Engineer: The target is a DUF5753 domain-containing protein from Streptosporangiaceae, possibly just one domain of it.

Its sequence: MDNHRAVPLAVNEATVENDDKALVIVQRLLRERGVRSQRHHTISLGLFPGSEVTWPDRPMRSRLDRYPPELTVIDSGGRQDATVTMGLHSGCYLVSLREDPDPHTVPRKHPEKVVELILAARSECGS

The starting minibinder, 64 residues long: SSDYSSEKDVTVPPNGEYAIRITFDDGEFILVLEPESKDTRILRVYNAKTGKLLAKHRIKVAQQ

Predicted starting complex, target first:
């Protein structure tokens, strides 16, 4: 598996909203178990000259790009225990645990299994 | 205690990009992008439920 890109790919607004909806469910379940988590949205603003627009009647063009949201699970010391994202094509939860180099894949219809993975990993590290 | 929002002024090169990361524990936010001048944009982040302004970013593009 080769990762040639360091910068995530922008996605359309509908994808962001759909992904965030799935992450909100996991965040709610984690909160019910007393586990702290945060959702992160990255936005990039690009500013470009207008191609045929005379200043000052038309300001430069702008583009606002949205990136896939992330959910991070944080321990009491502020360390990141896990990161949850959505698979671009599969629509599954992708769960990256601090001590595991490969992400775990969980079907979207089973957010409770994401929580179980996170809790199991926290017990192994914190105990 | 005051109700002041967070404010940040930044200058980017022409054709540059300015990335922000919005982090929250609960709820939803709204983004509003407005022109201020030919070379300046204002990005505001609001709490979607209360309407409170959470952050304001003024982004200026450096002149060539």
């Amino acid at each position: 598996m080769d990762n040639h890109r360091a910068v995530p790919l922008a996605v359309n607004e509908a994808t962001v909203e759909n992904d965030d909806k799935a992450l909100v469910i996991v965040q709610r379940l984690l909160r019910e178990r007393g586990v702290r988590s945060q959702r992160h949205h990255t936005i990039s603003l690009g500013l470009f000259p207008g191609s045929e627009v005379t200043w000052p009647d038309r300001p430069m063009r702008s583009r606002l790009d949205r990136y896939p949201p992330e959910l991070t699970v944080i321990d009491s010391g502020g360390r990141q225990d896990a990161t949850v994202t959505m698979g671009l094509h599969s629509g599954c939860y992708l769960v990256s645990l601090r001590e595991d180099p490969d992400p775990h894949t969980v079907p979207r219809k089973h957010p409770e299994k994401v929580v179980e993975l996170i809790l199991a990993a926290r017990s192994e590290c914190g105990s | 205690s005051s109700d002041y929002s967070s404010e940040k002024d930044v200058t980017v090169p022409p054709n540059g990009e300015y990335a922000i990361r919005i982090t929250f524990d609960d709820g939803e936010f709204i983004l509003v992008l407005e022109p201020e001048s030919k070379d300046t944009r204002i990005l505001r982040v609001y709490n979607a439920k209360t309407g409170k302004l959470l952050a304001k970013h003024r982004i200026k593009v450096a002149q060539q």

Where does the binder sit?

Analyst: Along a target strand running from S37 to P49. The binder's second strand pairs with it through backbone hydrogen bonds, while binder side chains cover the target's H41, I43, L45 and L47. The structures, like every gain or loss in binding, are predictions and not measurements.

Engineer: What does F24->M do to the binder?

Analyst: It ranks better and becomes the current lead. Methionine, ending the pairing strand, keeps the backbone bond to target R39 but loses the ring's packing against R39 and H41. The contacts don't explain the gain.

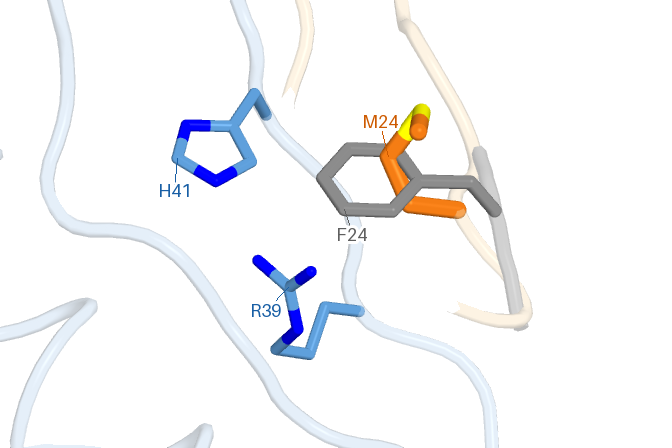
F24->M beside target R39 and H41, with the old side chain gray, the new one orange and target residues blue. In every panel, a dashed line is a polar contact in that particular model; the discussion ignores those that don't recur across predictions.

Engineer: How about Y18->I, E28->R and T40->R together?

Analyst: The modelled interaction gets much weaker. Salt bridges form from binder R28 to target E17 and from binder E17 to target R63. However, binder D25 loses its backbone bond to target R31, and binder F29 leaves target I43. No single edit can be blamed.

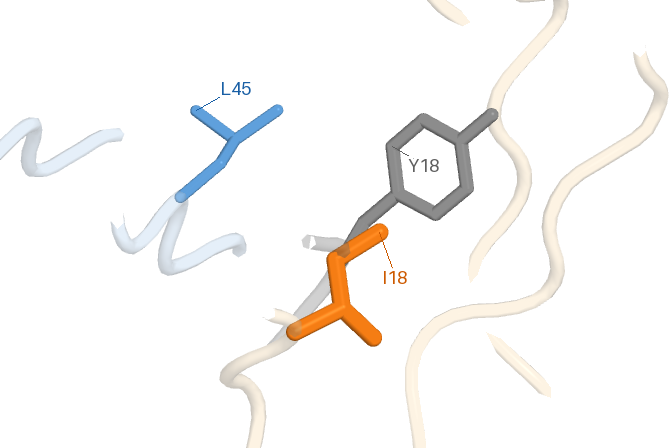
Y18->I beside target L45.

Engineer: And L33->Y with K38->V?

Analyst: That ranks about level, so neither is kept. The third-strand tyrosine still covers target L45, reaches L64 and hydrogen-bonds to S62. The loop valine makes a backbone bond to target M60. These added contacts bring no clear benefit.

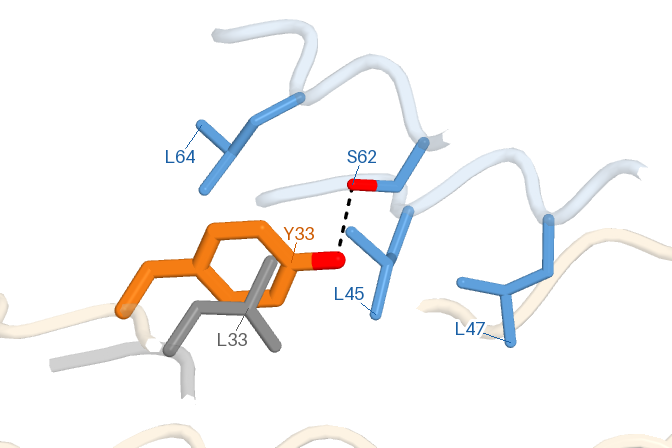
L33->Y among target L45, L47, S62 and L64.

Engineer: What happens with A19->T, T23->H and G27->Y?

Analyst: The variant scores far below the current lead. On the pairing strand, histidine keeps threonine's hydrogen bond to target H40 but not its packing against Q38. Binder D25 again loses target R31, while contacts at the other edited positions change little.

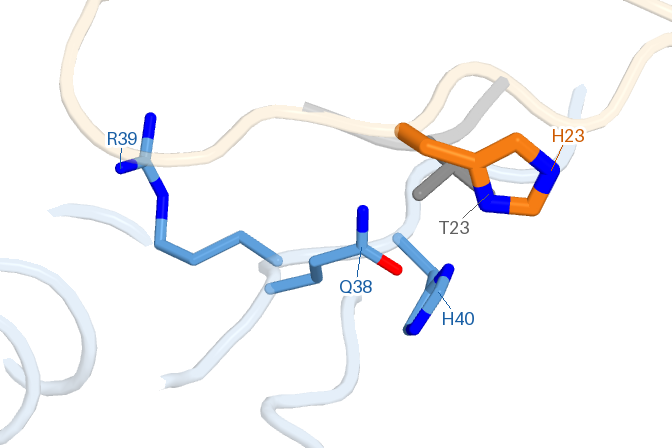
T23->H beside target Q38, R39 and H40.

Engineer: What about G16->S with F29->I?

Analyst: The modelled interface improves, and both edits carry forward. Serine makes a backbone bond to target L47, which glycine only grazes in the preceding lead. On the third strand, isoleucine keeps target H41 and trades I43 for R66. Binder D26 loses its salt bridge to target R31, so that bridge seems dispensable.

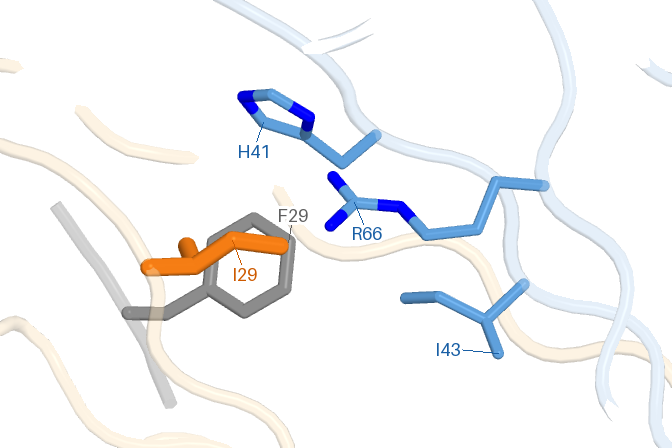
F29->I near target H41, I43 and R66.

Engineer: And E28->Y alone?

Analyst: It ranks far worse, and the binder can no longer be placed reliably. The loop glutamate has no consistent target contact, so no lost bond explains this.

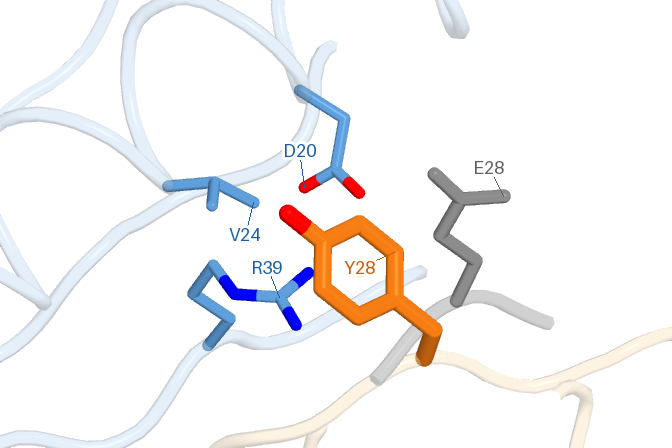
E28->Y overlaid on the earlier pose, near target D20, V24 and R39.

Engineer: How do R21->Y and I29->H fare?

Analyst: That pair scores far below the current lead, with no dependable binding position. It removes arginine's salt bridge to target E70 and isoleucine's nonpolar contact with target H41 and R66. Either loss could matter.

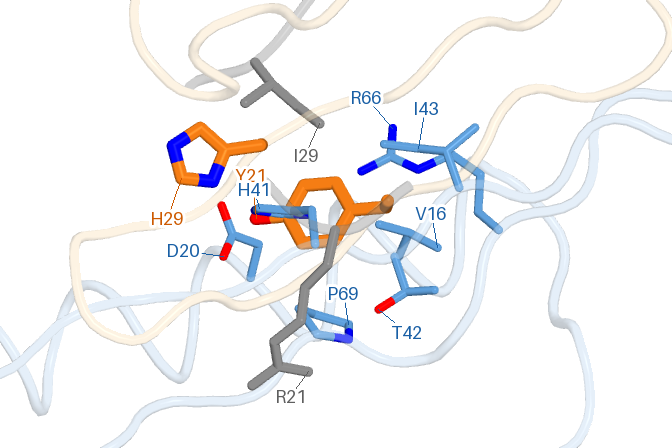
R21->Y and I29->H overlaid on the earlier pose, near target H41, T42, I43 and R66.

Engineer: What about I20->E with I22->L?

Analyst: It ranks far worse, and its placement is also uncertain. Binder I20 rests against target I43 in the current lead. Putting a charge against that hydrophobic side chain is plausibly costly, though the leucine may contribute.

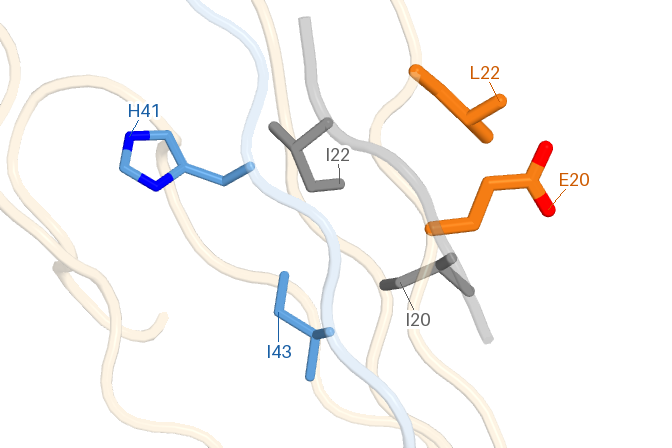
I20->E and I22->L overlaid on the earlier pose, beside target H41 and I43.

Engineer: And I22->Y by itself?

Analyst: It is predicted to bind much more weakly. Tyrosine keeps the backbone bond to target H41 and adds packing against I43, but binder D25 loses its bonds to target Q27 and Q38. The bulky ring may disturb the nearby loop.

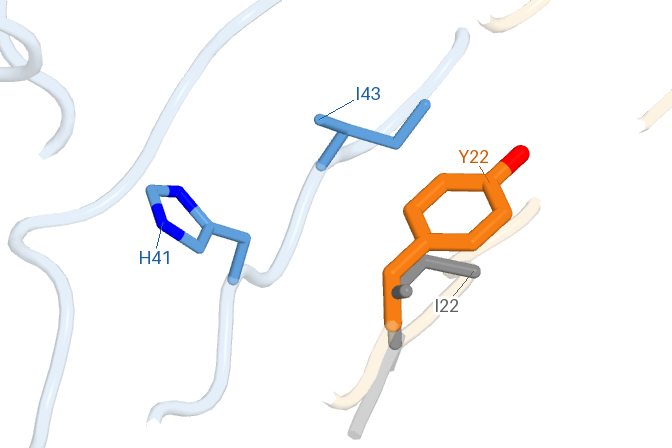
I22->Y beside target H41 and I43.

Engineer: What comes of A19->D, L31->V and L43->R?

Analyst: The modelled interface deteriorates sharply. Aspartate hydrogen-bonds to target S44 and arginine to the backbone of target I43, but binder positions 29 and 31 both lose target R66. The new bonds may not repay the lost packing and the cost of partly burying charges.

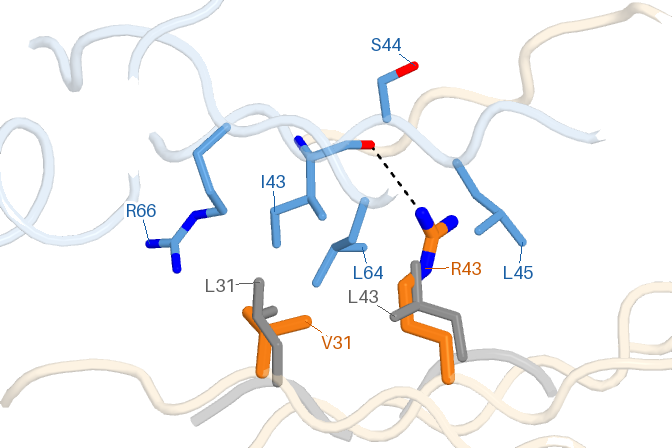
L31->V and L43->R near target I43, S44, L45, L64 and R66.

Engineer: How about N15->S, S16->M and G27->S?

Analyst: The modelled interaction gets much weaker, and the binder shifts. The backbone bonds to target L47 survive, but position 15 leaves target F48. Binder position 27 loses its backbone bond to target R39, and binder D25 loses those to target Q27 and R31. That loop may need glycine's flexibility, though the edit isn't isolated.

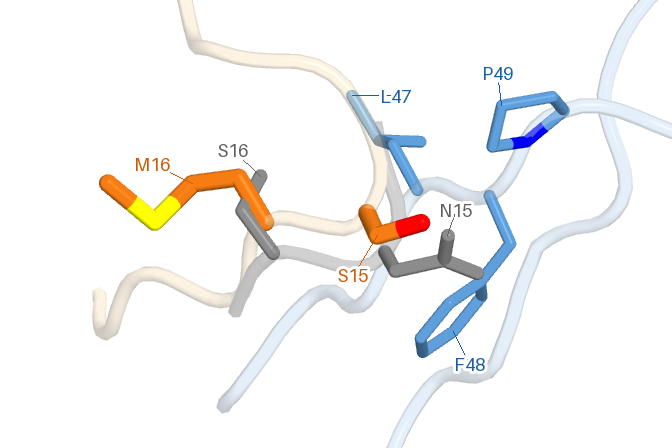
N15->S and S16->M beside target L47, F48 and P49.

Engineer: What do P14->I, N15->G and I29->P do?

Analyst: This variant is predicted to bind more tightly and becomes the current lead. Binder P14 touches only target P49, whereas isoleucine in that loop also reaches F48 and M60. Glycine keeps the backbone bond to target L47, and the new proline retains target H41 but not R66. Wider hydrophobic coverage is a plausible reason, but the edits can't be separated.

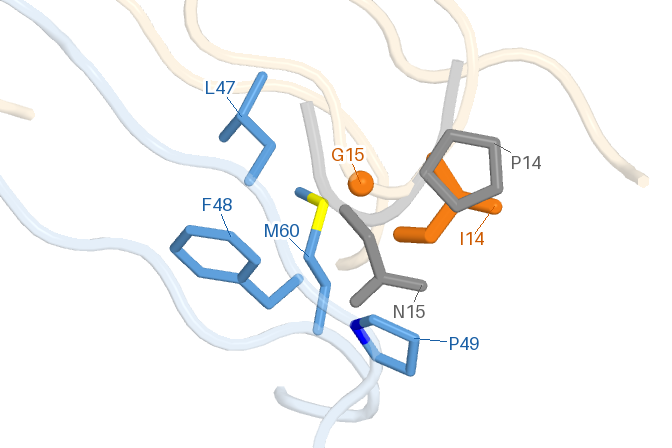
P14->I and N15->G near target L47, F48, P49 and M60.

Engineer: And T23->G with I30->V?

Analyst: Predicted binding is essentially unchanged, so the current lead stays. Glycine gives up threonine's hold on target Q38 and H40, and position 30 makes no lasting contact either way. Binder I14 and V61 gain target W55, which may compensate.

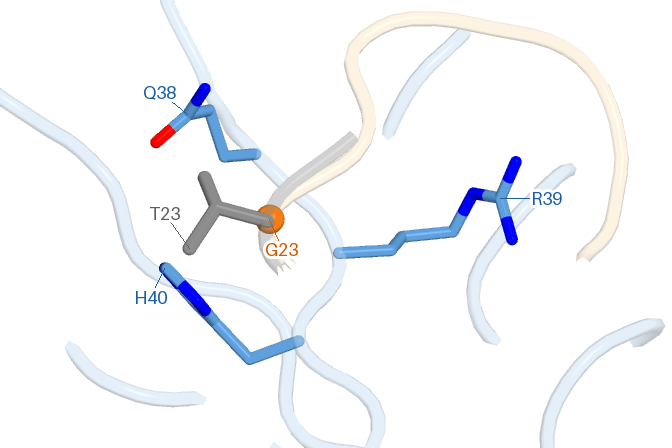
T23->G beside target Q38, R39 and H40.

Engineer: What about V12->W, I14->R and I59->F?

Analyst: That ranks worse. Tryptophan covers target F48, P49, W55 and M60, but arginine abandons isoleucine's packing there, and binder G15 loses its backbone bond to target L47. Phenylalanine keeps the existing contacts with target L45 and L47. The added bulk may come at the expense of strand pairing.

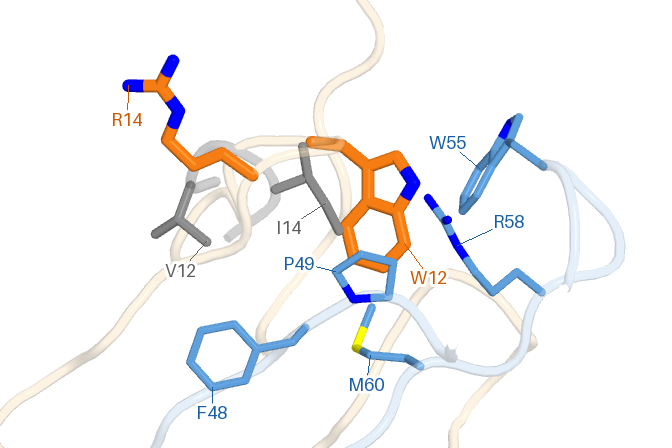
V12->W and I14->R near target F48, P49, W55 and M60, with the old binder overlaid on the new pose.

Engineer: What does S37->R do?

Analyst: It scores about the same and isn't kept. Neither side chain at this third-strand position engages the target consistently, which fits the result.

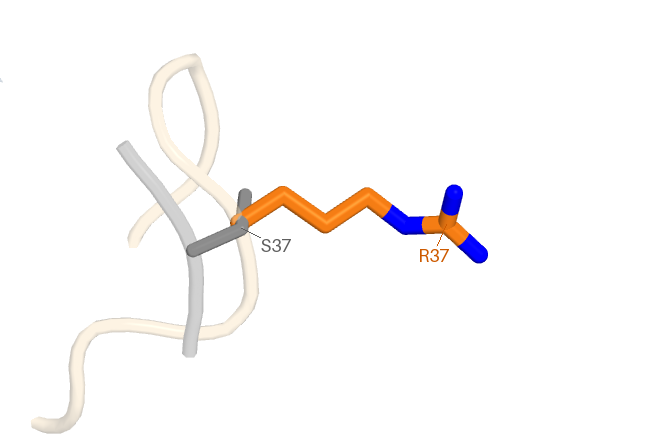
S37->R, with no target residue close enough to draw.

Engineer: How about S16->T, E28->D and I59->Y?

Analyst: The modelled interface deteriorates. Positions 16 and 59 keep their contacts, but the aspartate sits near target D20, and binder I14 loses target M60. Repulsion between the acids or the lost packing could be responsible.

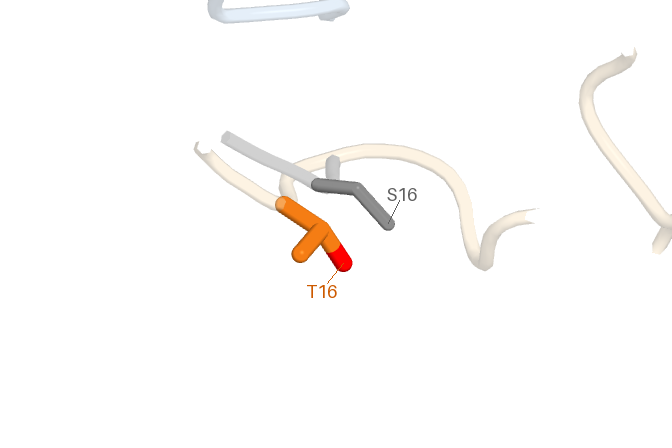
S16->T, with no target residue near enough to appear.

Engineer: And P29->Y with D39->I?

Analyst: The pair scores below the current lead. Tyrosine hydrogen-bonds to target H41 and R66 and packs more widely than proline, while position 39 still only brushes target M60. But binder R21 loses its salt bridge to target E70, and binder L31 and L43 lose target R66 and L64 respectively. The ring may crowd its neighbours.

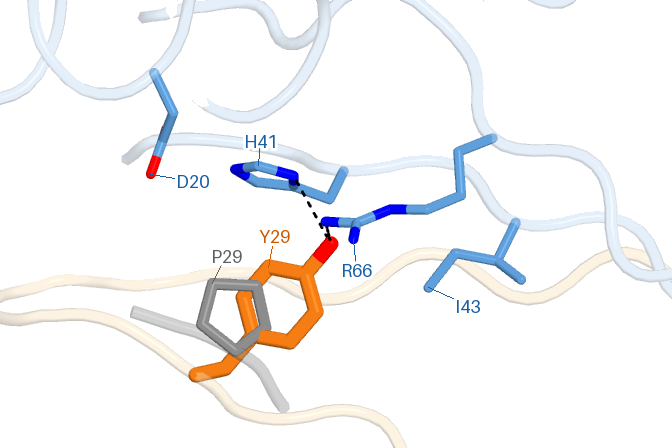
P29->Y among target D20, H41, I43 and R66.

Engineer: What happens with I22->M and D25->K?

Analyst: The modelled interaction gets far weaker. Methionine adds packing against target H41 and I43, but binder I20 loses target I43. Lysine makes none of aspartate's hydrogen bonds to target Q27, R31 and Q38, and its positive charge probably sits poorly near that arginine.

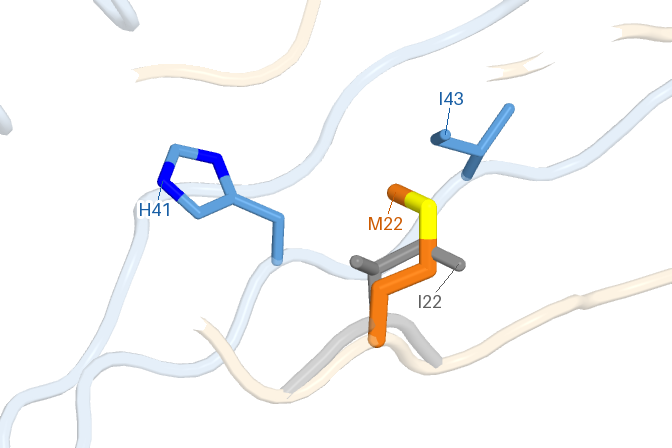
I22->M beside target H41 and I43.

Engineer: And M24->Y with D25->H?

Analyst: It ranks far worse. Tyrosine adds packing and hydrogen bonds with target R39 and H41. Histidine keeps the backbone bond to target Q27 and gains a bond to target S37, but loses those to R31 and Q38. Either the returning ring at 24 or the altered loop could account for it.

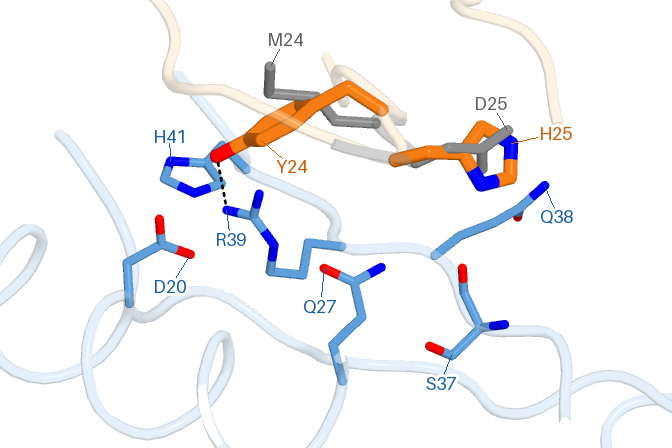
M24->Y and D25->H near target Q27, S37, Q38, R39 and H41.

Engineer: Which design is best overall?

Analyst: The one carrying P14->I, N15->G, G16->S, F24->M and F29->P, the last by way of isoleucine. It ranks far better than the start, and its interface is predicted with confidence.

Its sequence: SSDYSSEKDVTVPIGSEYAIRITMDDGEPILVLEPESKDTRILRVYNAKTGKLLAKHRIKVAQQ

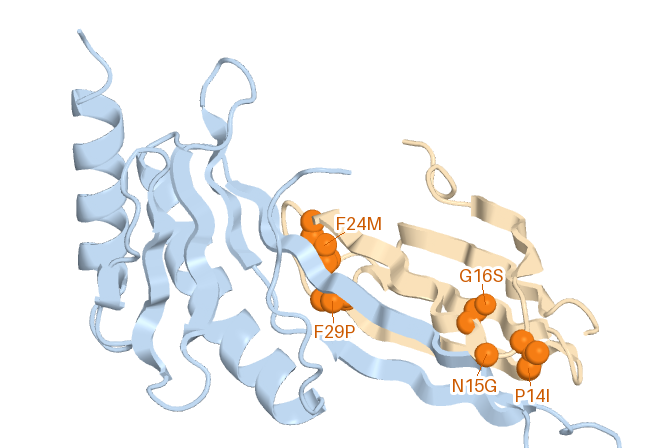
The final complex, with the target pale blue, the binder pale orange and side chains that differ from the start as orange spheres.

Engineer: So what does this target want from a binder?

Analyst: The predictions favor a strand, binder positions 15 to 24, whose backbone pairs with the target from L47 to R39 and which is secured at both ends. At one end, hydrophobic binder I14 covers target F48, P49 and M60. At the other, binder D25 and G27 hydrogen-bond to target Q27, R31, Q38 and R39. Many of the largest setbacks coincide with losing some of those loop bonds.

In between, the favored binder has isoleucines at 20 and 22, an arginine at 21 facing target E70, and methionine over phenylalanine at 24. Compact nonpolar residues at 29 accompany gains, and binder L31, L33, I59 and V61 cover target I43, L45 and L47.

The predictions argue against tyrosine at binder 22 or 28. Less certainly, because the edits come in groups, they also disfavor aromatic rings at 29 or 59, charges at 14 or 20, and replacing D25 or G27. Extra side-chain contacts are a poor guide here, especially when they cost existing bonds at either end of the strand.